# A nanobody against an MBL fold metallo-hydrolase

The target is an MBL fold metallo-hydrolase from an Acidobacteriota bacterium, possibly just one domain of it. The site is a largely helical surface where acidic side chains lie among arginines and aromatic rings.

Target sequence: MIVTGDIFNSTSYPLIDVRAGGSVRGEIAALNNILDKTVSWRQEGGTMIIPGHGRLSNEWEVTEYRDMMVIIRDRVQAMMSKGATLQQVLAAKVSADYDARFGSNSGPWTTAMFIEAVYTSLKE

Starting nanobody: QVQLQESGGGLVQAGGSLTLSCAVSGLTSSISVLGWFRQAPGKEREFVAAIAWIGGRTYYTDSVKGRFTISRDNAKNTVFLQMNSLKPEDTAVYYCAANDRRGPRSGEYIKDMDYWGQGTQVTVSS

Numbering runs sequentially along each chain, without an antibody scheme, and residues belong to the binder unless marked as the target's. All structures and outcomes here are a model's predictions, plausible but untested by experiment. Each mutant is compared with its parent, the best design up to that point.

## CDR2 and the start of CDR3

Ile54Met + Arg57Gln sends predicted binding far below the parent's. In CDR2, Ile54 lies against target Asp67 and Ile71, while Arg57 forms a salt bridge with target Asp36, hydrogen-bonds to target Asn32 and rests on target Leu35 and Thr63. Neutral glutamine cannot supply that bridge, a plausible cause, though the mutant has no reliable pose to inspect.

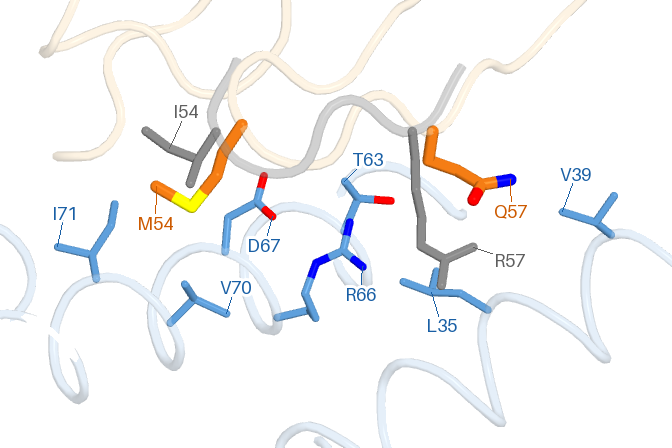
Arg57Gln and Ile54Met near target Leu35, Asp67 and Ile71, with old side chains gray, new ones orange and target residues blue. Here and below, any dashes link polar atoms that lie close in one sampled model; some don't hold up in repeat predictions, and the text doesn't count them.

For Arg57Lys + Arg101Met, modelled affinity is much lower, and the complex is uncertain. The parent's Arg101, in CDR3, pairs with target Asp97 and leans on target Tyr98, despite the nearby positive charge of target Arg75. Methionine gives up the charge, and lysine at 57 has less reach and fewer hydrogen-bond donors than arginine. Either could be responsible.

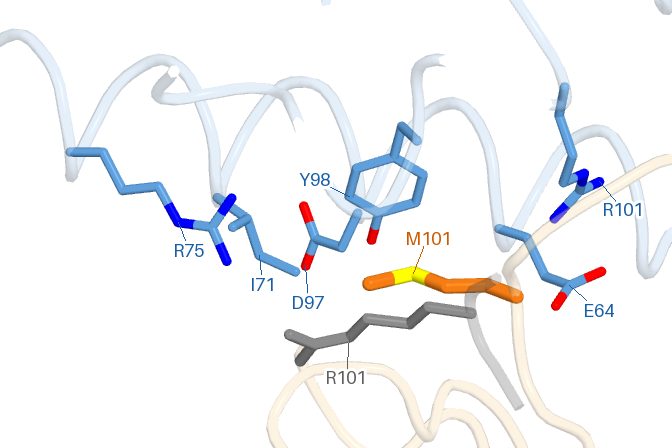
Arg101Met near target Arg75, Asp97 and Tyr98, with the mutant laid onto the parent's pose.

The Gly55Glu + Arg101Phe mutant loses a great deal of predicted affinity and cannot be placed with confidence. Gly55 in CDR2 hydrogen-bonds through its backbone to target Asp67, so glutamate would put acid beside acid. Phenylalanine at 101 might suit target Tyr98 but cannot pair with target Asp97.

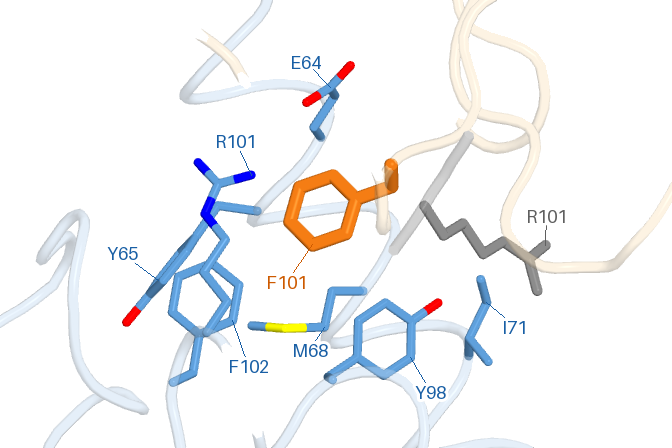
Arg101Phe near target Ile71, Tyr98 and Arg101.

Ile54Leu + Arg57Phe takes computed binding sharply down. Leu54 keeps isoleucine's packing and adds a backbone hydrogen bond to target Asp67, Ala52 settles against target Thr63, and Arg101 gains a hydrogen bond to target Tyr98. Phe57, however, retains only the contact with target Leu35. I infer that these gains cannot replace arginine's polar links to target Asn32 and Asp36.

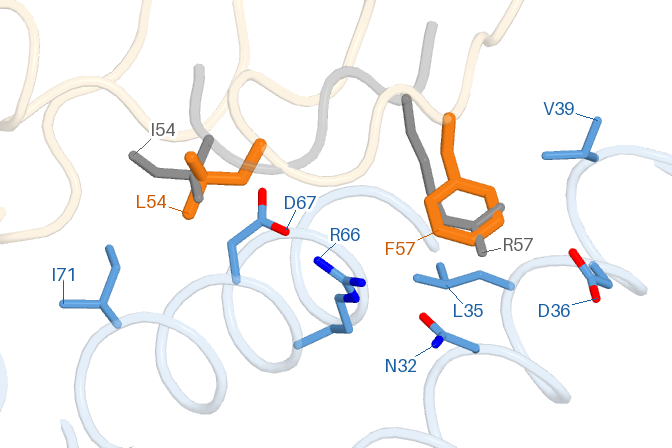
Arg57Phe and Ile54Leu near target Asn32, Leu35, Asp36, Asp67 and Ile71.

## CDR1 and the body of CDR3

With Val33Thr + Arg105Lys, expected affinity is far lower. Val33 in CDR1 sits against target Trp60 and Glu64. Arg105 in CDR3 forms a salt bridge with that same glutamate and lies along target Arg101, as flat guanidinium groups can despite their like charge. No dependable pose emerges, but even these conservative changes may spoil the fit, by making 33 polar or removing the guanidinium.

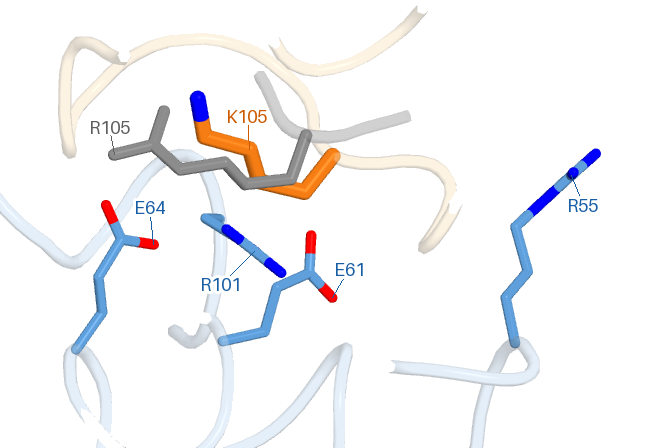
Arg105Lys near target Arg55, Glu61, Glu64 and Arg101.

Gly55Met + Arg105Ile also suffers a large loss of predicted affinity, with no clear binding mode. Isoleucine cannot balance the charge of target Glu64, and methionine may crowd the place where Gly55 approaches target Asp67.

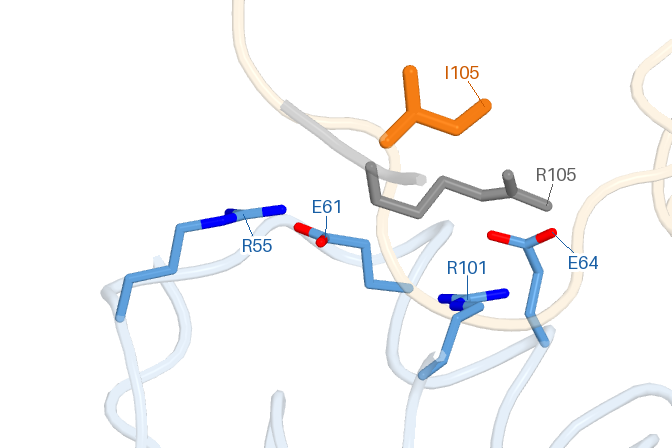
Arg105Ile near target Glu64 and Arg101, with the mutant superposed on the parent's pose.

Glu108Tyr + Tyr109Leu drives modelled binding well down and leaves the docking unresolved. Further along CDR3, Glu108 only grazes target Asn58, whereas Tyr109 covers target Asn58 and Trp60 and hydrogen-bonds to target Glu59. Leucine lacks the hydroxyl, but a new ring at 108 could equally disturb the loop.

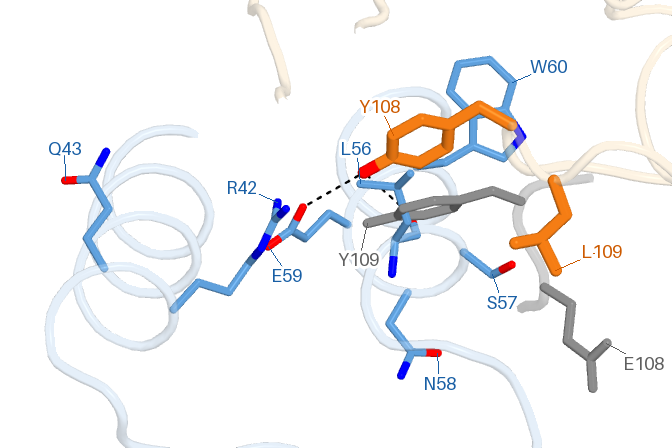
Tyr109Leu and Glu108Tyr near target Asn58, Glu59 and Trp60.

For Arg102His + Gly103Asn, predicted affinity is much weaker, again without a trustworthy pose. In CDR3, Arg102 rests against target Asp97 and Gly103 just brushes target Arg101. Histidine is shorter and mostly neutral, so it may complement the aspartate less well.

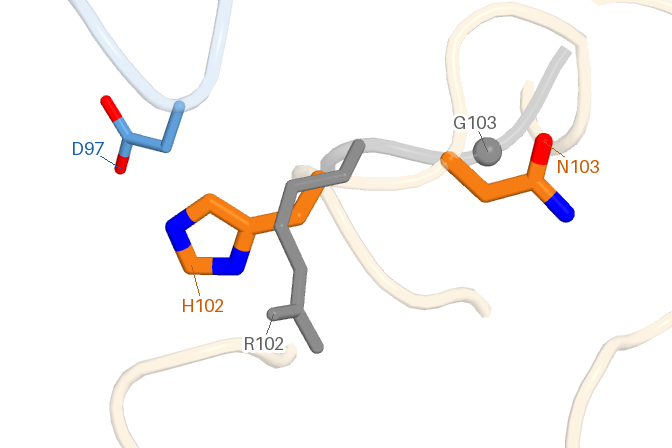
Arg102His and Gly103Asn with target Asp97, the mutant laid onto the parent's pose.

The Arg101Tyr + Tyr109Leu mutant loses computed affinity heavily, and its placement is doubtful. The substitutions remove the groups that bind target Asp97 and Glu59, respectively. Methionine, phenylalanine and tyrosine at 101 have now all accompanied large losses, suggesting that the charge matters.

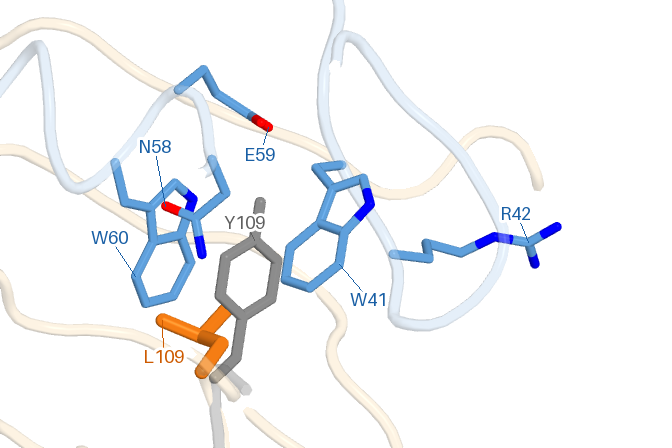
Tyr109Leu near target Asn58, Glu59 and Trp60, with the mutant overlaid on the parent's pose.

Gly103Arg + Tyr109Leu raises predicted binding, and this mutant becomes the parent. Leu109 keeps the packing on target Trp60 but gives up tyrosine's contacts with target Asn58 and Glu59. Met113 also leaves the tryptophan, and Arg103, like the glycine, only skims target Arg101. These contacts do not explain the gain. Leucine is evidently tolerable here, though, which shifts suspicion for its earlier losses toward Glu108Tyr and Arg101Tyr.

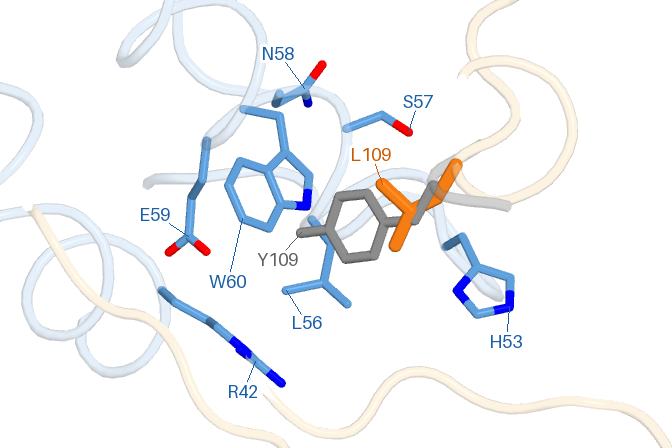
Tyr109Leu near target Asn58, Glu59 and Trp60.

With Val33Tyr + Arg105Gly, modelled affinity is far lower than the new parent's, and no convincing complex forms. Tyrosine may be too large for valine's place against target Trp60 and Glu64. Glycine removes the salt bridge to that glutamate and could loosen CDR3.

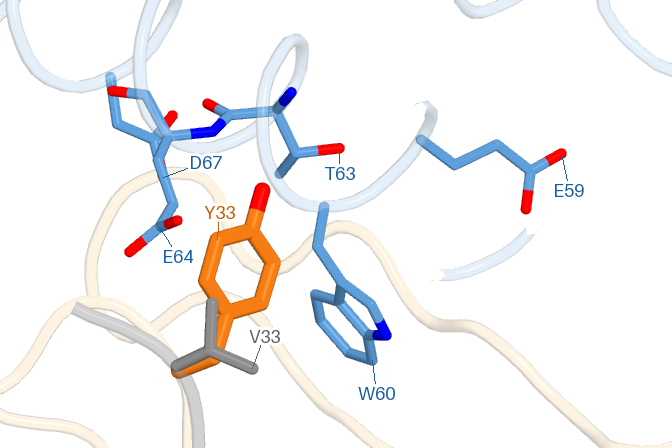
Val33Tyr near target Trp60 and Glu64, with the mutant laid onto the parent's pose.

Ser32Gly + Asn99Asp loses much of its expected affinity and has no settled orientation. Ser32 in CDR1 and Asn99 in CDR3 both hydrogen-bond to target Glu64. Glycine deletes a hydroxyl and aspartate turns an amide into a negative charge, so the glutamate probably meets repulsion where it had donors.

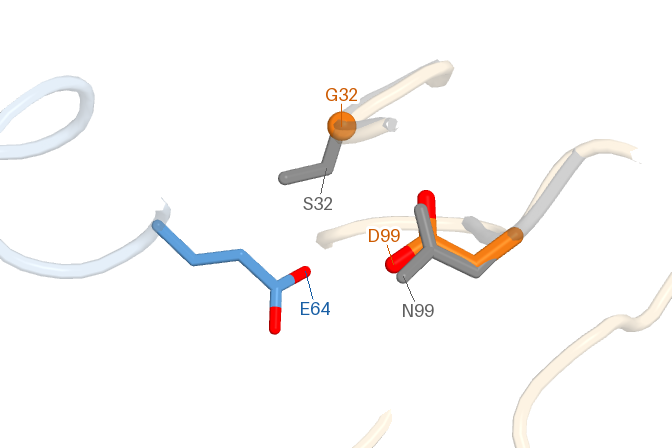
Ser32Gly and Asn99Asp beside target Glu64, with the mutant superposed on the parent's pose.

## CDR2 and the CDR3 stretch from 102 to 107

Trp53Arg + Arg102Asn brings predicted binding steeply down. Trp53 in CDR2 has only a glancing contact with target Asp67, and arginine there finds no lasting partner. Asn102 trades arginine's packing on target Asp97 for faint contacts with target Asp97, Tyr98, Ala100 and Arg101. That weaker hold may explain the loss, although tryptophan could also be supporting its own loop.

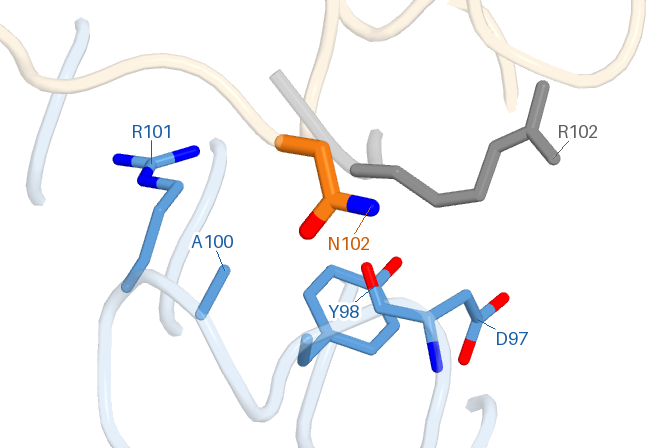
Arg102Asn near target Asp97, Tyr98, Ala100 and Arg101.

For Ala52Leu + Arg103Phe, computed affinity is much lower and the pose unreliable. Ala52 in CDR2 is just within reach of target Thr63 and Asp67, and Arg103 of target Arg101. Such light contacts explain little, though leucine may lack room and phenylalanine removes a charge.

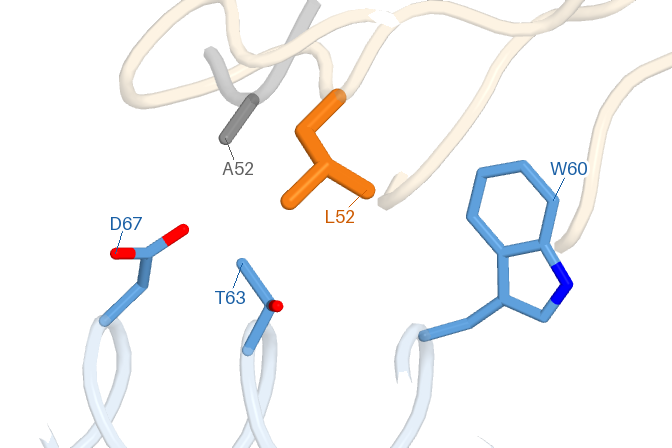
Ala52Leu near target Trp60, Thr63 and Asp67.

The Arg105Leu + Gly107Asn mutant shows a large loss of predicted affinity, with no credible docking. Leucine, like isoleucine and glycine, cannot pair with target Glu64. Gly107 only grazes target Ser57 in this parent, but a side chain there could strain the loop.

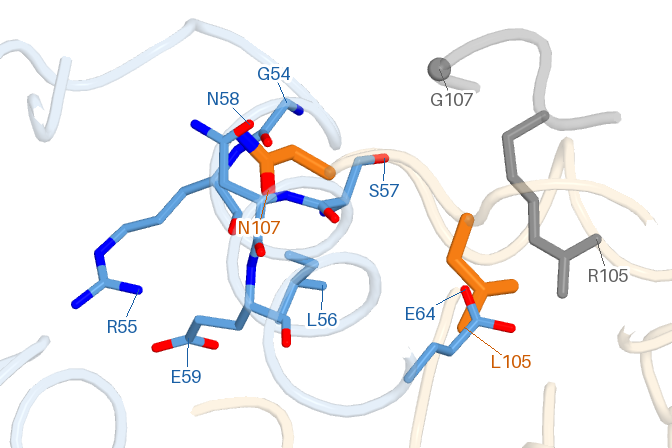
Arg105Leu and Gly107Asn near target Ser57, Asn58 and Glu64, with the mutant laid onto the parent's pose.

Ile54Ser + Tyr59Lys lifts modelled binding, and both substitutions pass into the next parent. In CDR2, Lys59 keeps tyrosine's packing on target Glu59 and Trp60 and exchanges a hydrogen bond to target Thr63 for a salt bridge with target Glu59. Ser54 stays against target Asp67 but leaves target Ile71. Elsewhere, Arg103 gains a backbone hydrogen bond to target Arg101, and Arg57 comes near the like charge of target Arg66. The salt bridge is an attractive explanation, though not an isolated one. Tolerance of serine at 54 also points toward Arg57 in the earlier losses involving both positions.

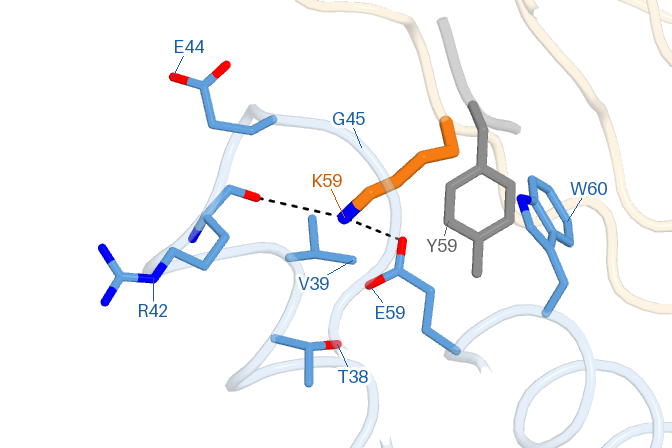
Tyr59Lys near target Glu44, Glu59 and Trp60.

With Arg102Ser + Gly107His, expected affinity is far lower. In this parent, Arg102 lies on target Asp97 and the backbone of Gly107 hydrogen-bonds to target Asn58, but neither replacement holds a stable contact. The nanobody shifts, breaking the backbone hydrogen bonds from Gly55, Arg103 and Arg105 to target Asp67, Arg101 and Arg55, respectively. Local changes in CDR3 thus seem able to unseat CDR2 as well.

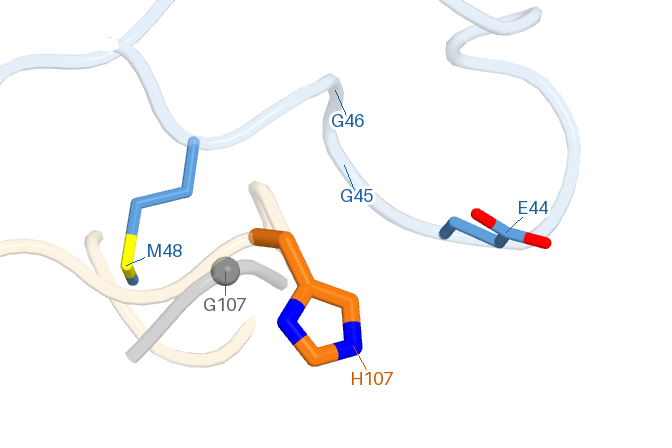
Gly107His with target Glu44, Gly45, Gly46 and Met48, the parent laid onto the mutant's pose.

Ser106Gly + Gly107Lys loses substantial predicted affinity, and its binding mode is undetermined. Ser106 in CDR3 makes only a marginal contact with target Arg55. Glycine there may make the loop too mobile, while lysine at 107 may obstruct the close backbone approach to target Asn58.

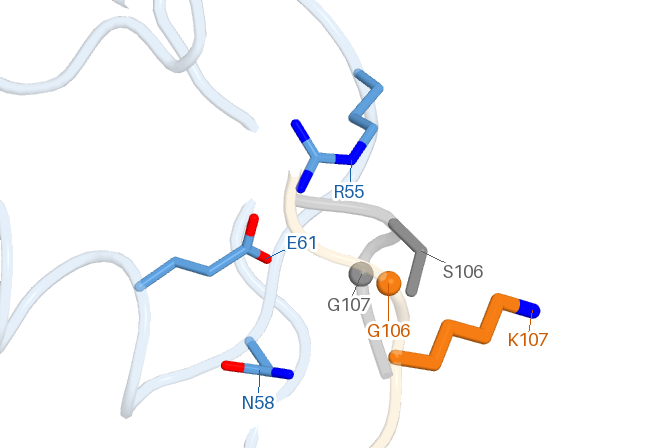
Gly107Lys and Ser106Gly near target Arg55, Asn58 and Glu61.

## The whole interface

The best design carries Ile54Ser + Tyr59Lys + Gly103Arg + Tyr109Leu. It is predicted to bind far better than the starting nanobody, with a confidently modelled interface.

Final nanobody: QVQLQESGGGLVQAGGSLTLSCAVSGLTSSISVLGWFRQAPGKEREFVAAIAWSGGRTKYTDSVKGRFTISRDNAKNTVFLQMNSLKPEDTAVYYCAANDRRRPRSGELIKDMDYWGQGTQVTVSS

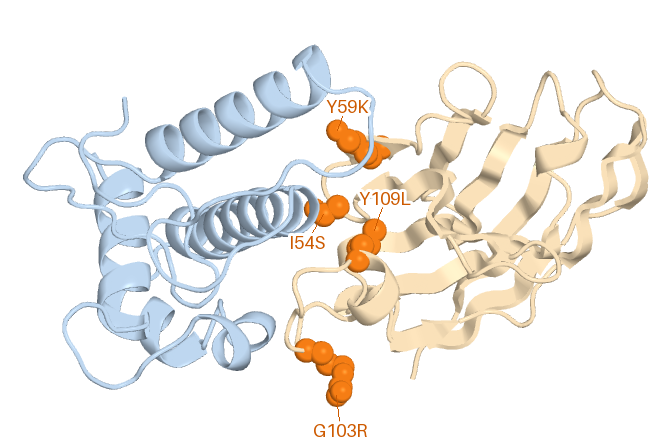
The final complex, target pale blue and binder pale orange, with side chains that differ from the start as orange spheres.

Because substitutions always came in pairs, the preferences of individual positions are inferences. The predictions favor positive side chains matched to the target's acids: Arg57 to target Asp36, Lys59 to target Glu59, Arg101 and Arg102 to target Asp97, and Arg105 to target Glu64, which also takes hydrogen bonds from Ser32 and Asn99. These arginines appear worth keeping even near the target's own positive charges.

Target Trp60 offers a nonpolar surface for compact side chains such as Val33, Ala50 and Leu109. The predictions also favor small residues where the loops approach closely, notably Gly55 and Ala52 near target Asp67 and Gly107 at target Asn58. Positions 54 and 109 need not keep their original bulk, and 103 accommodates arginine.

The modelled results argue against replacing the arginines at 57, 101, 102 and 105, even with lysine at 57 or 105. They also discourage acids facing target Glu64 or Asp67, and added bulk at 33, 52, 55 or 107.